Designing a minibinder against a bacterial DUF1330 domain-containing protein

Target sequence: MAAYFICTMTIHDPDNYKNYTALTPETVARFGGKFLTRGDAVMTVEGPEFTERLVILEFPDRETALSWYHDADYQTASAFRRASSQGRMILQEGRDNKVNPDPKI

Starting binder: GIREALEALFEAAVRFVRAGDEAGFRRALERAARELIRGGYSPQDAEEEAQVVVQRNMRRDHPELYGTPLFIAALHLIQDFDYERLLQ

Computed backbone of the complex, before any changes:
């Protein structure tokens, strides 16, 4: 079942962040990943304006997505991201959830 | 075609990283971008394909050059190229 990294960040050093974006395409491709978005304009449909960069990556499964995240070349590139931005990366499986209820809120 | 243009781009990247031939790299990049766009790649897909080929082949053939400042500069040139200009 496909898995998705959902990454949001505020960039305070665009020149240094660019080093990250230059290096990551091969690492994503090597693990069969796909950029579904890559900082494209985001429309805020409801609530306070969303102003961060948003990246969505698709991987073949959760284990592969984690293997990419821990890849030595990705980790080297990610130092540029951490030095140039603040944000989060969350991983969610896209499995067909046949469990009737939402998880308890 | 596209394969030959991407091979030439990679060869030019090696010369750029080793000998500083930026002009040669920029010429090879323009040729590869034109072939990709002519071949139906979107601007985003053309940039990504060029990035992936140069990175993958550099890691495979010249791992000592991977991640160096001039290698990253080559990737910036690929990233900064105006692929949309070629859609006209």
């Amino acid at each position: 079942m496909a898995a998705y990294f959902i990454c949001t960040m505020t960039i305070h050093d665009p020149d240094n962040y660019k080093n990250y974006t230059a290096l990551t395409p091969e690492t994503v491709a090597r693990f069969g990943g796909k950029f579904l978005t890559r900082g494209d304009a985001v429309m805020t449909v409801e609530g306070p304006e969303f102003t961060e960069r948003l990246v969505i990556l698709e991987f073949p499964d959760r284990e592969t997505a984690l293997s990419w995240y821990h890849d030595a070349d990705y980790q080297t590139a990610s130092a540029f991201r951490r030095a140039s931005s603040q944000g989060r990366m969350i991983l969610q499986e896209g499995r067909d959830n046949k469990v009737n209820p939402d998880p308890k809120i | 075609g596209i394969r030959e243009a991407l091979e030439a781009l990679f060869e030019a990247a090696v010369r750029f990283v080793r000998a500083g031939d930026e002009a040669g790299f920029r010429r090879a990049l323009e040729r590869a971008a034109r072939e990709l766009i002519r071949g139906g790649y979107s601007p985003q897909d053309a940039e990504e394909e060029a990035q992936v080929v140069v990175q993958r082949n550099m890691r495979r053939d010249h791992p000592e050059l991977y991640g160096t400042p001039l290698f990253i500069a080559a990737l910036h040139l690929i990233q900064d190229f105006d692929y949309e200009r070629l859609l006209q």

All structures and binding effects described here are computed predictions, and none has been measured.

1. What does p.Gln51Val + p.Gln55Leu do to the binder's third helix? Gln51 rests on target Pro25, while Gln55 lies against target Leu23 and Glu26 and hydrogen-bonds to their backbone. The pair scores far below the starting design, which remains the incumbent. No reliable binding mode emerges, and this round cannot apportion blame between the substitutions.

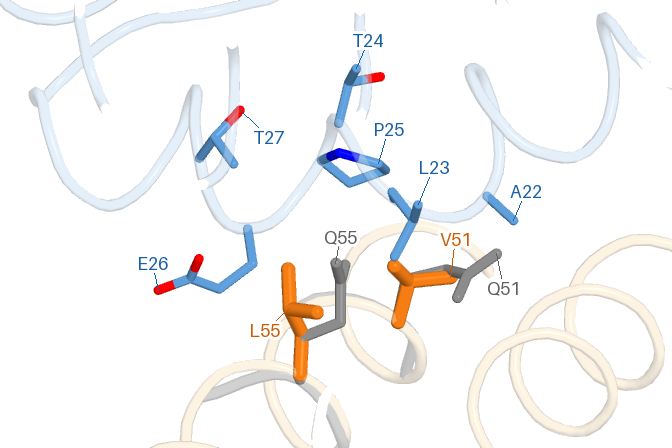
Substitutions p.Gln51Val + p.Gln55Leu, laid onto the earlier pose near target Ala22 to Thr27, with old side chains gray, new ones orange and target residues blue. Each close-up shows one of several predicted models, with close polar atoms joined by dashes; the discussion ignores those that don't recur across predictions.

2. Does it matter if p.Glu48Asp shortens a helix 3 acid that only grazes target Phe35? The variant scores level with the incumbent and is not kept. Asp48 has no lasting partner. Elsewhere, binder Glu47 loses its salt bridge to target Arg38 while binder Ile72 reaches target Asn19, among other shifts that may cancel out.

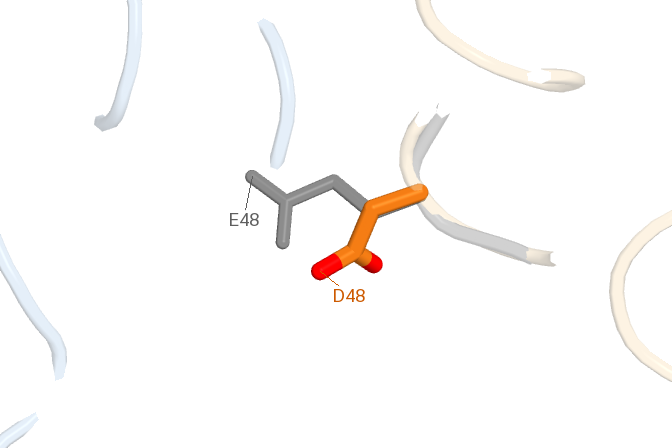
Substitution p.Glu48Asp, with the old binder laid onto the new pose and no target residue close enough to draw.

3. Binder Val52, in helix 3, sits against target Pro25 and Ala29, so what comes of enlarging it with p.Val52Ile? The result is about even, and valine stays. Isoleucine meets the same partners, suggesting that the extra carbon is tolerated but adds little.

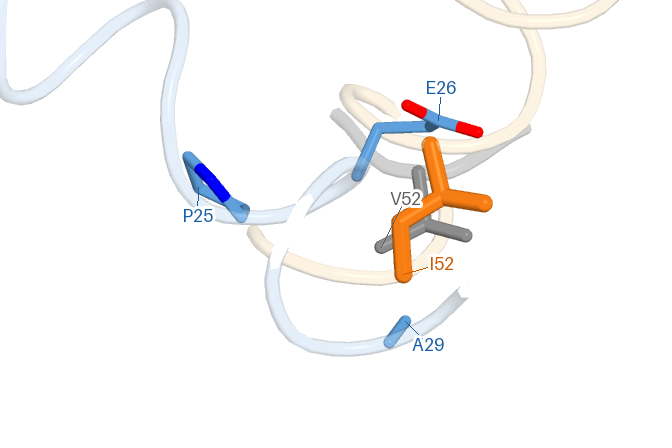
Substitution p.Val52Ile beside target Pro25, Glu26 and Ala29.

4. How does p.Gln51Leu fare, replacing the amide that rests on target Pro25? It scores above the incumbent and takes its place. Leu51 lightly brushes target Thr21, Ala22 and Pro25. Binder Glu48 settles on target Phe35, and binder Gln55 moves its backbone hydrogen bonding to target Ala22. Leucine plausibly suits this largely nonpolar patch, though the shifted neighbors may contribute.

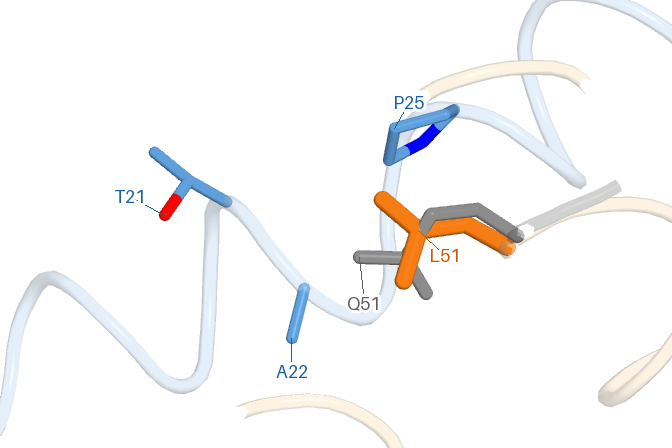
Substitution p.Gln51Leu beside target Thr21, Ala22 and Pro25.

5. In helix 4, binder Gln79 touches target Lys18 and Ala22 and hydrogen-bonds to target Thr21; what happens with p.Gln79Phe? This round scores far below the incumbent. The complex cannot be modelled with confidence, perhaps because the ring is bulky and cannot supply that hydrogen bond.

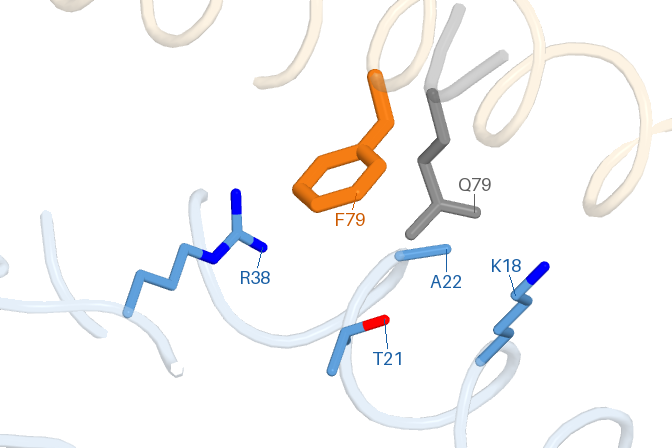
Substitution p.Gln79Phe among target Lys18, Thr21, Ala22 and Arg38.

6. What about p.Gln79Glu, which keeps the shape of the side chain bonded to target Thr21? It too lands far below the incumbent, with no dependable pose. Glutamate adds a charge and cannot donate a hydrogen bond, so shape alone seems insufficient, even with target Lys18 nearby.

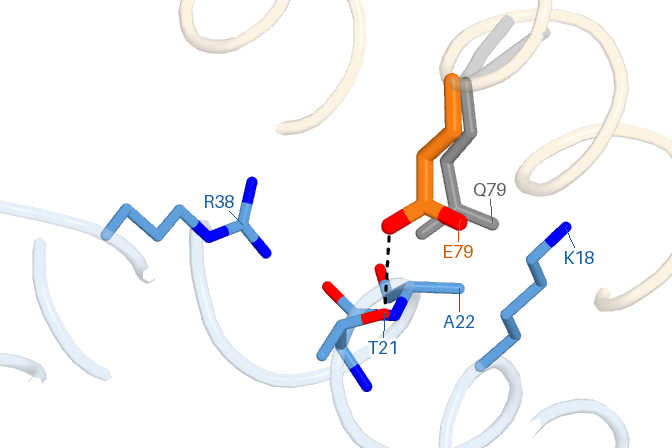
Substitution p.Gln79Glu among target Lys18, Thr21, Ala22 and Arg38.

7. Where does p.Gln44Arg + p.Gln79Tyr lead? Binder Gln44, in helix 3, skims target Arg38 and Asp40, and Gln79 bonds to target Thr21. The pair scores far below the incumbent and its placement is uncertain. Losing Gln79 could explain this, but the arginine's effect is not isolated.

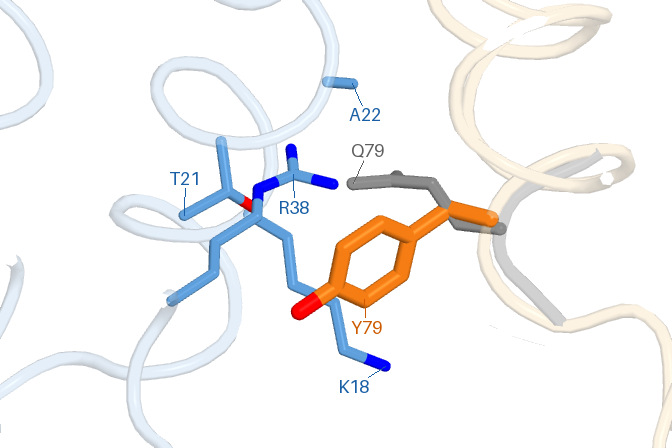
Substitution p.Gln79Tyr among target Lys18, Thr21, Ala22 and Arg38.

8. What follows from p.Gln44Asp + p.Val52Thr, given Gln44's faint contact with target Arg38 and Asp40 and Val52's seat on target Pro25, Glu26 and Ala29? The variant falls far below the incumbent, without a trustworthy pose. Threonine brings a hydroxyl to a mostly nonpolar contact, and aspartate could repel target Asp40; either might be responsible.

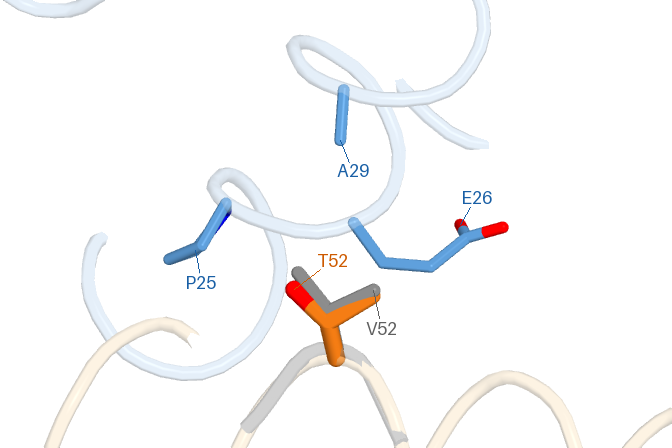
Substitution p.Val52Thr beside target Pro25, Glu26 and Ala29.

9. How does the target receive p.Arg59Ile + p.His76Tyr? Binder Arg59, in helix 3, forms a salt bridge with target Glu26, close to the like-charged target Arg30. Binder His76, in helix 4, touches target Lys18 and hydrogen-bonds to target Asn19. Together the substitutions score far below the incumbent, leaving the docking unresolved. The lost positive charge and the larger ring are both suspects.

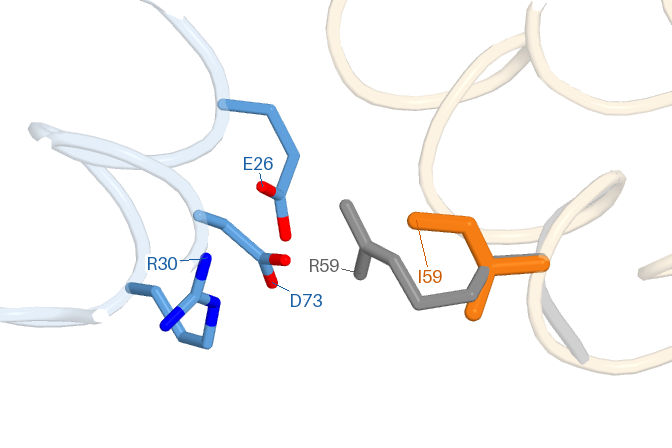
Substitution p.Arg59Ile, laid onto the earlier pose near target Glu26, Arg30 and Asp73.

10. What does p.Gln55Leu do alone, now that Gln55 bonds to the backbone of target Ala22 and lies against target Leu23 and Glu26? It scores far below the incumbent, and no convincing complex forms. Leucine gives up the hydrogen bond, and its forked tip may fit poorly so near the target helix.

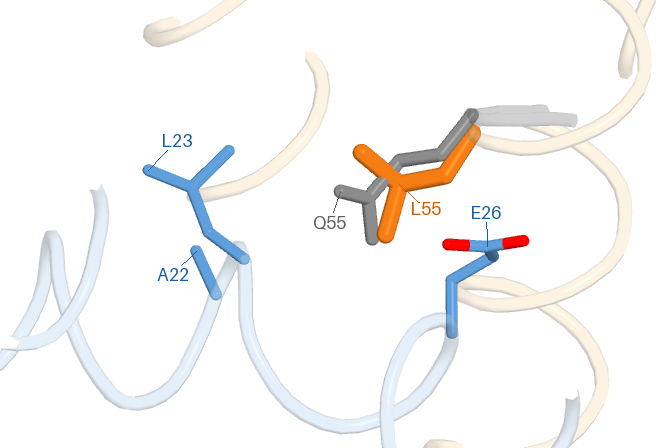
Substitution p.Gln55Leu beside target Ala22, Leu23 and Glu26.

11. Is a positive charge, through p.Gln79Lys, a match for the amide that bonds to target Thr21? The variant ends far below the incumbent, with no settled pose. Repulsion from target Lys18 is possible, but since glutamate and aromatic rings also fare badly, a need for the neutral amide is the simpler inference.

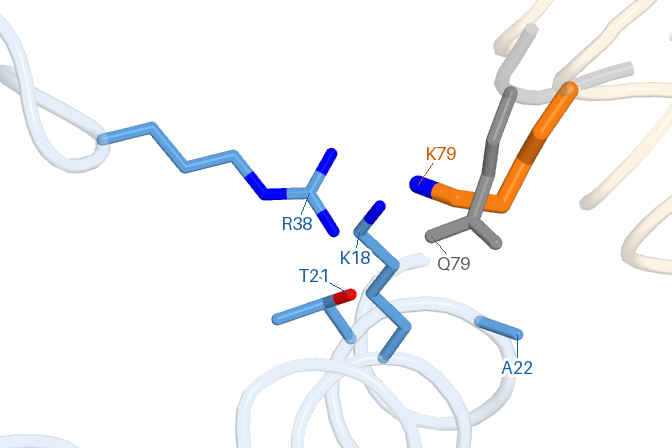
Substitution p.Gln79Lys among target Lys18, Thr21, Ala22 and Arg38.

12. Binder Leu51 only brushes target Thr21, Ala22 and Pro25, so how much does p.Leu51Met change? A great deal: it scores far below the incumbent and cannot be placed reliably. Such light contacts do not explain so large a drop.

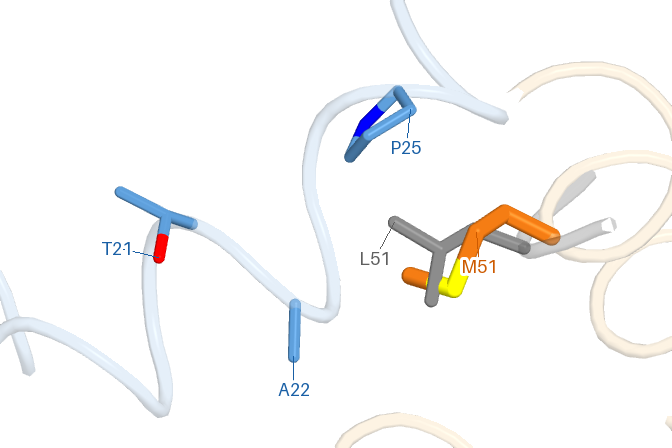
Substitution p.Leu51Met beside target Thr21, Ala22 and Pro25.

13. What if p.Gln55Trp puts a large ring where glutamine meets target Ala22, Leu23 and Glu26? The outcome is far below the incumbent. No credible pose is found, possibly because tryptophan crowds the space between the two helices.

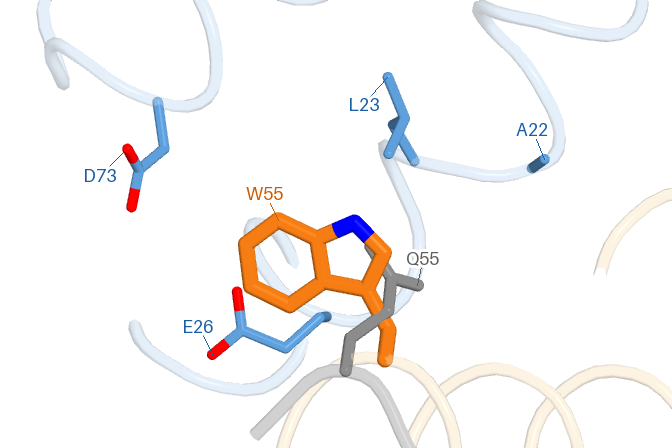
Substitution p.Gln55Trp near target Ala22, Leu23, Glu26 and Asp73.

14. Binder Leu75, in helix 4, leans on target Ala22; what is the effect of p.Leu75Glu? It scores far below the incumbent, and the binding mode becomes doubtful. Alanine's methyl group offers a carboxylate nothing to make up for shedding water, which is a likely cost.

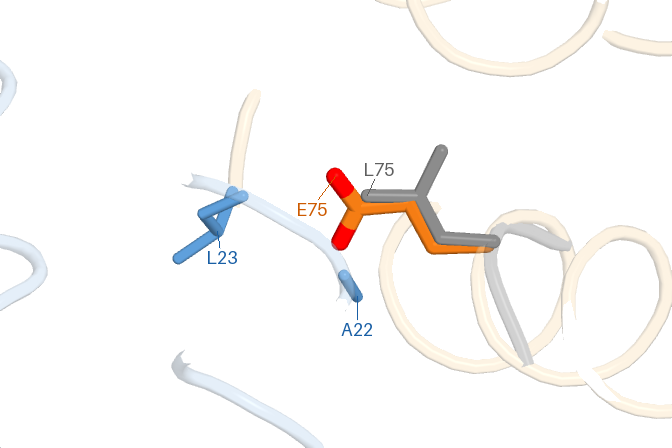
Substitution p.Leu75Glu, laid onto the earlier pose near target Ala22 and Leu23.

15. How does p.Glu47Tyr work out in helix 3, where the glutamate makes only slight contact with target Arg38? It scores below the incumbent. Tyr47 does lie against target Arg38 and hydrogen-bond to it, but binder Glu48 leaves target Phe35 and binder Gln55 loses its bond to target Ala22. These losses, or the missing negative charge, may outweigh the gains.

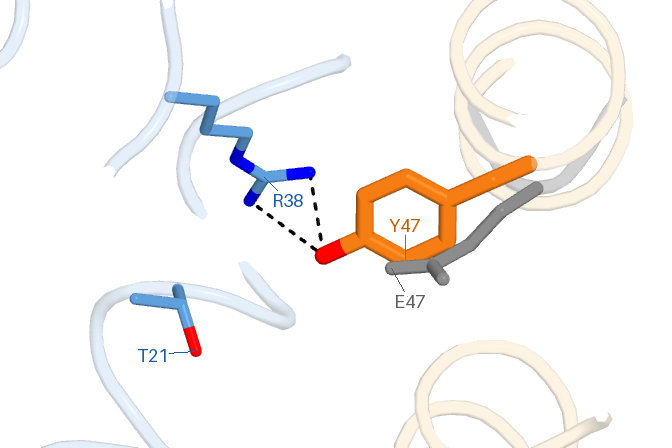
Substitution p.Glu47Tyr near target Thr21 and Arg38.

16. What happens when p.His76Asn shrinks the residue that touches target Lys18 and bonds to target Asn19? The variant scores above the incumbent and is carried forward. Asn76 keeps the hydrogen bond but leaves Lys18. Binder Ile72 reaches target Asn19, and binder Gln79 trades its Lys18 contact for packing against target Thr21 and a bond to target Ala22's backbone. The smaller side chain may let helix 4 seat better.

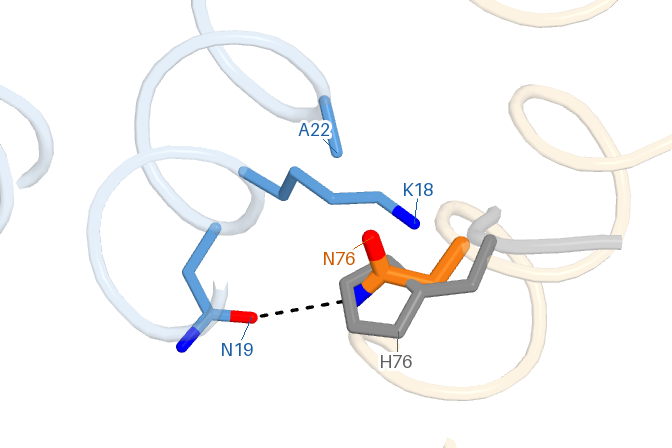
Substitution p.His76Asn beside target Lys18, Asn19 and Ala22.

17. Binder Arg59 now pairs with target Glu26 and Asp73, still close to target Arg30, so does p.Arg59Lys make a difference? It scores above the incumbent and succeeds it. Lys59 retains both salt bridges and also lies along Glu26. Arg30 remains close, so the gain may come from the slimmer side chain's fit.

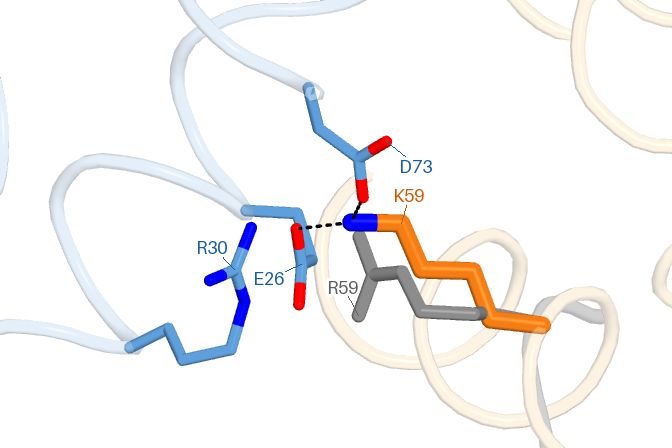
Substitution p.Arg59Lys among target Glu26, Arg30 and Asp73.

18. What does another lysine, p.Gln55Lys, do where glutamine bonds to target Ala22's backbone and touches target Leu23 and Glu26? It comes in far below the incumbent, with no well-defined pose. Despite the nearby acid, a long, charged side chain seems ill suited to this close approach.

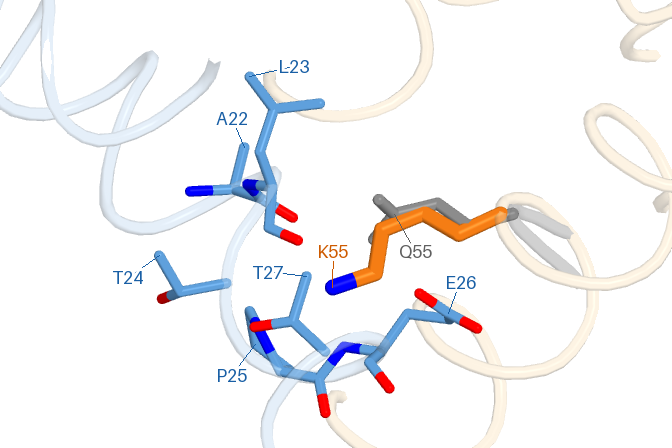
Substitution p.Gln55Lys, laid onto the earlier pose near target Ala22 to Thr27.

19. How does p.Gln55Val + p.Ile72Phe fare, with Gln55 against target Ala22, Leu23 and Glu26, and helix 4's Ile72 against target Asn19 and Phe80? The pair scores above the incumbent and is kept. Val55 touches Leu23 and Glu26 without the backbone bond, while Phe72 keeps isoleucine's partners and adds Leu23. Binder Phe71 also reaches target Leu23, and binder Glu48 meets target Arg38, although binder Asn76 loses its hydrogen bond and binder Leu75 leaves Leu23. Better nonpolar enclosure of Leu23 is a plausible reason, but neither substitution can be credited alone.

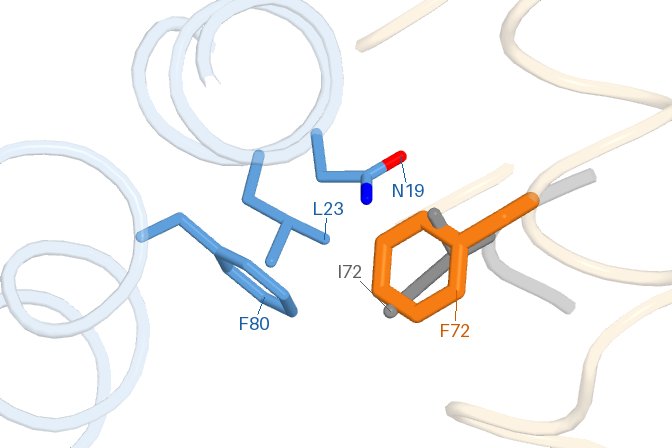
Substitution p.Ile72Phe among target Asn19, Leu23 and Phe80.

The best design carries p.Gln51Leu + p.Gln55Val + p.Arg59Lys + p.Ile72Phe + p.His76Asn. It scores far above the start, and its interface is predicted with confidence.

Final binder: GIREALEALFEAAVRFVRAGDEAGFRRALERAARELIRGGYSPQDAEEEALVVVVRNMKRDHPELYGTPLFFAALNLIQDFDYERLLQ

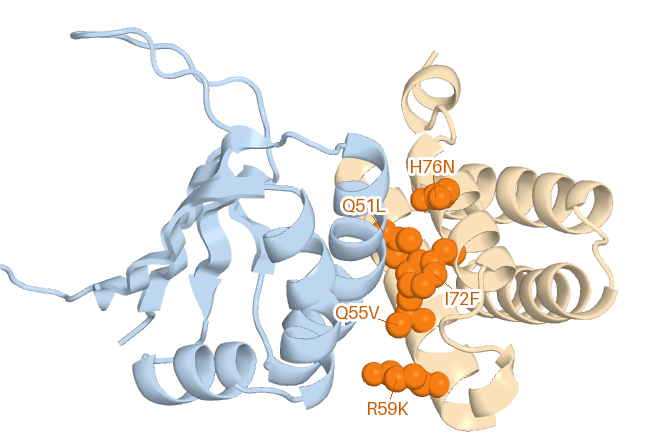
The final complex, with the target pale blue, the binder pale orange and side chains that differ from the start as orange spheres.

What does this target want? The predictions favor nonpolar cover from binder helices 3 and 4 over target Ala22, Leu23, Pro25 and Ala29. That means leucine at binder positions 51 and 75, valine or isoleucine at 52, and phenylalanine at 71. Compact Val55 is favored together with Phe72, which also reaches target Phe80.

Around this patch, they favor binder Gln79, whose amide bonds to target Thr21 and nearby backbone, and the small Asn76. Complementary charges line the edges: binder Lys59 with target Glu26 and Asp73, binder Glu47 with target Arg38, and binder Asp80 with target Lys18.

The predictions disfavor aromatic or charged replacements for binder Gln79, leucine, tryptophan or lysine at 55, methionine at 51, glutamate at 75 and tyrosine at 47. As that tyrosine shows, a new contact need not improve predicted binding.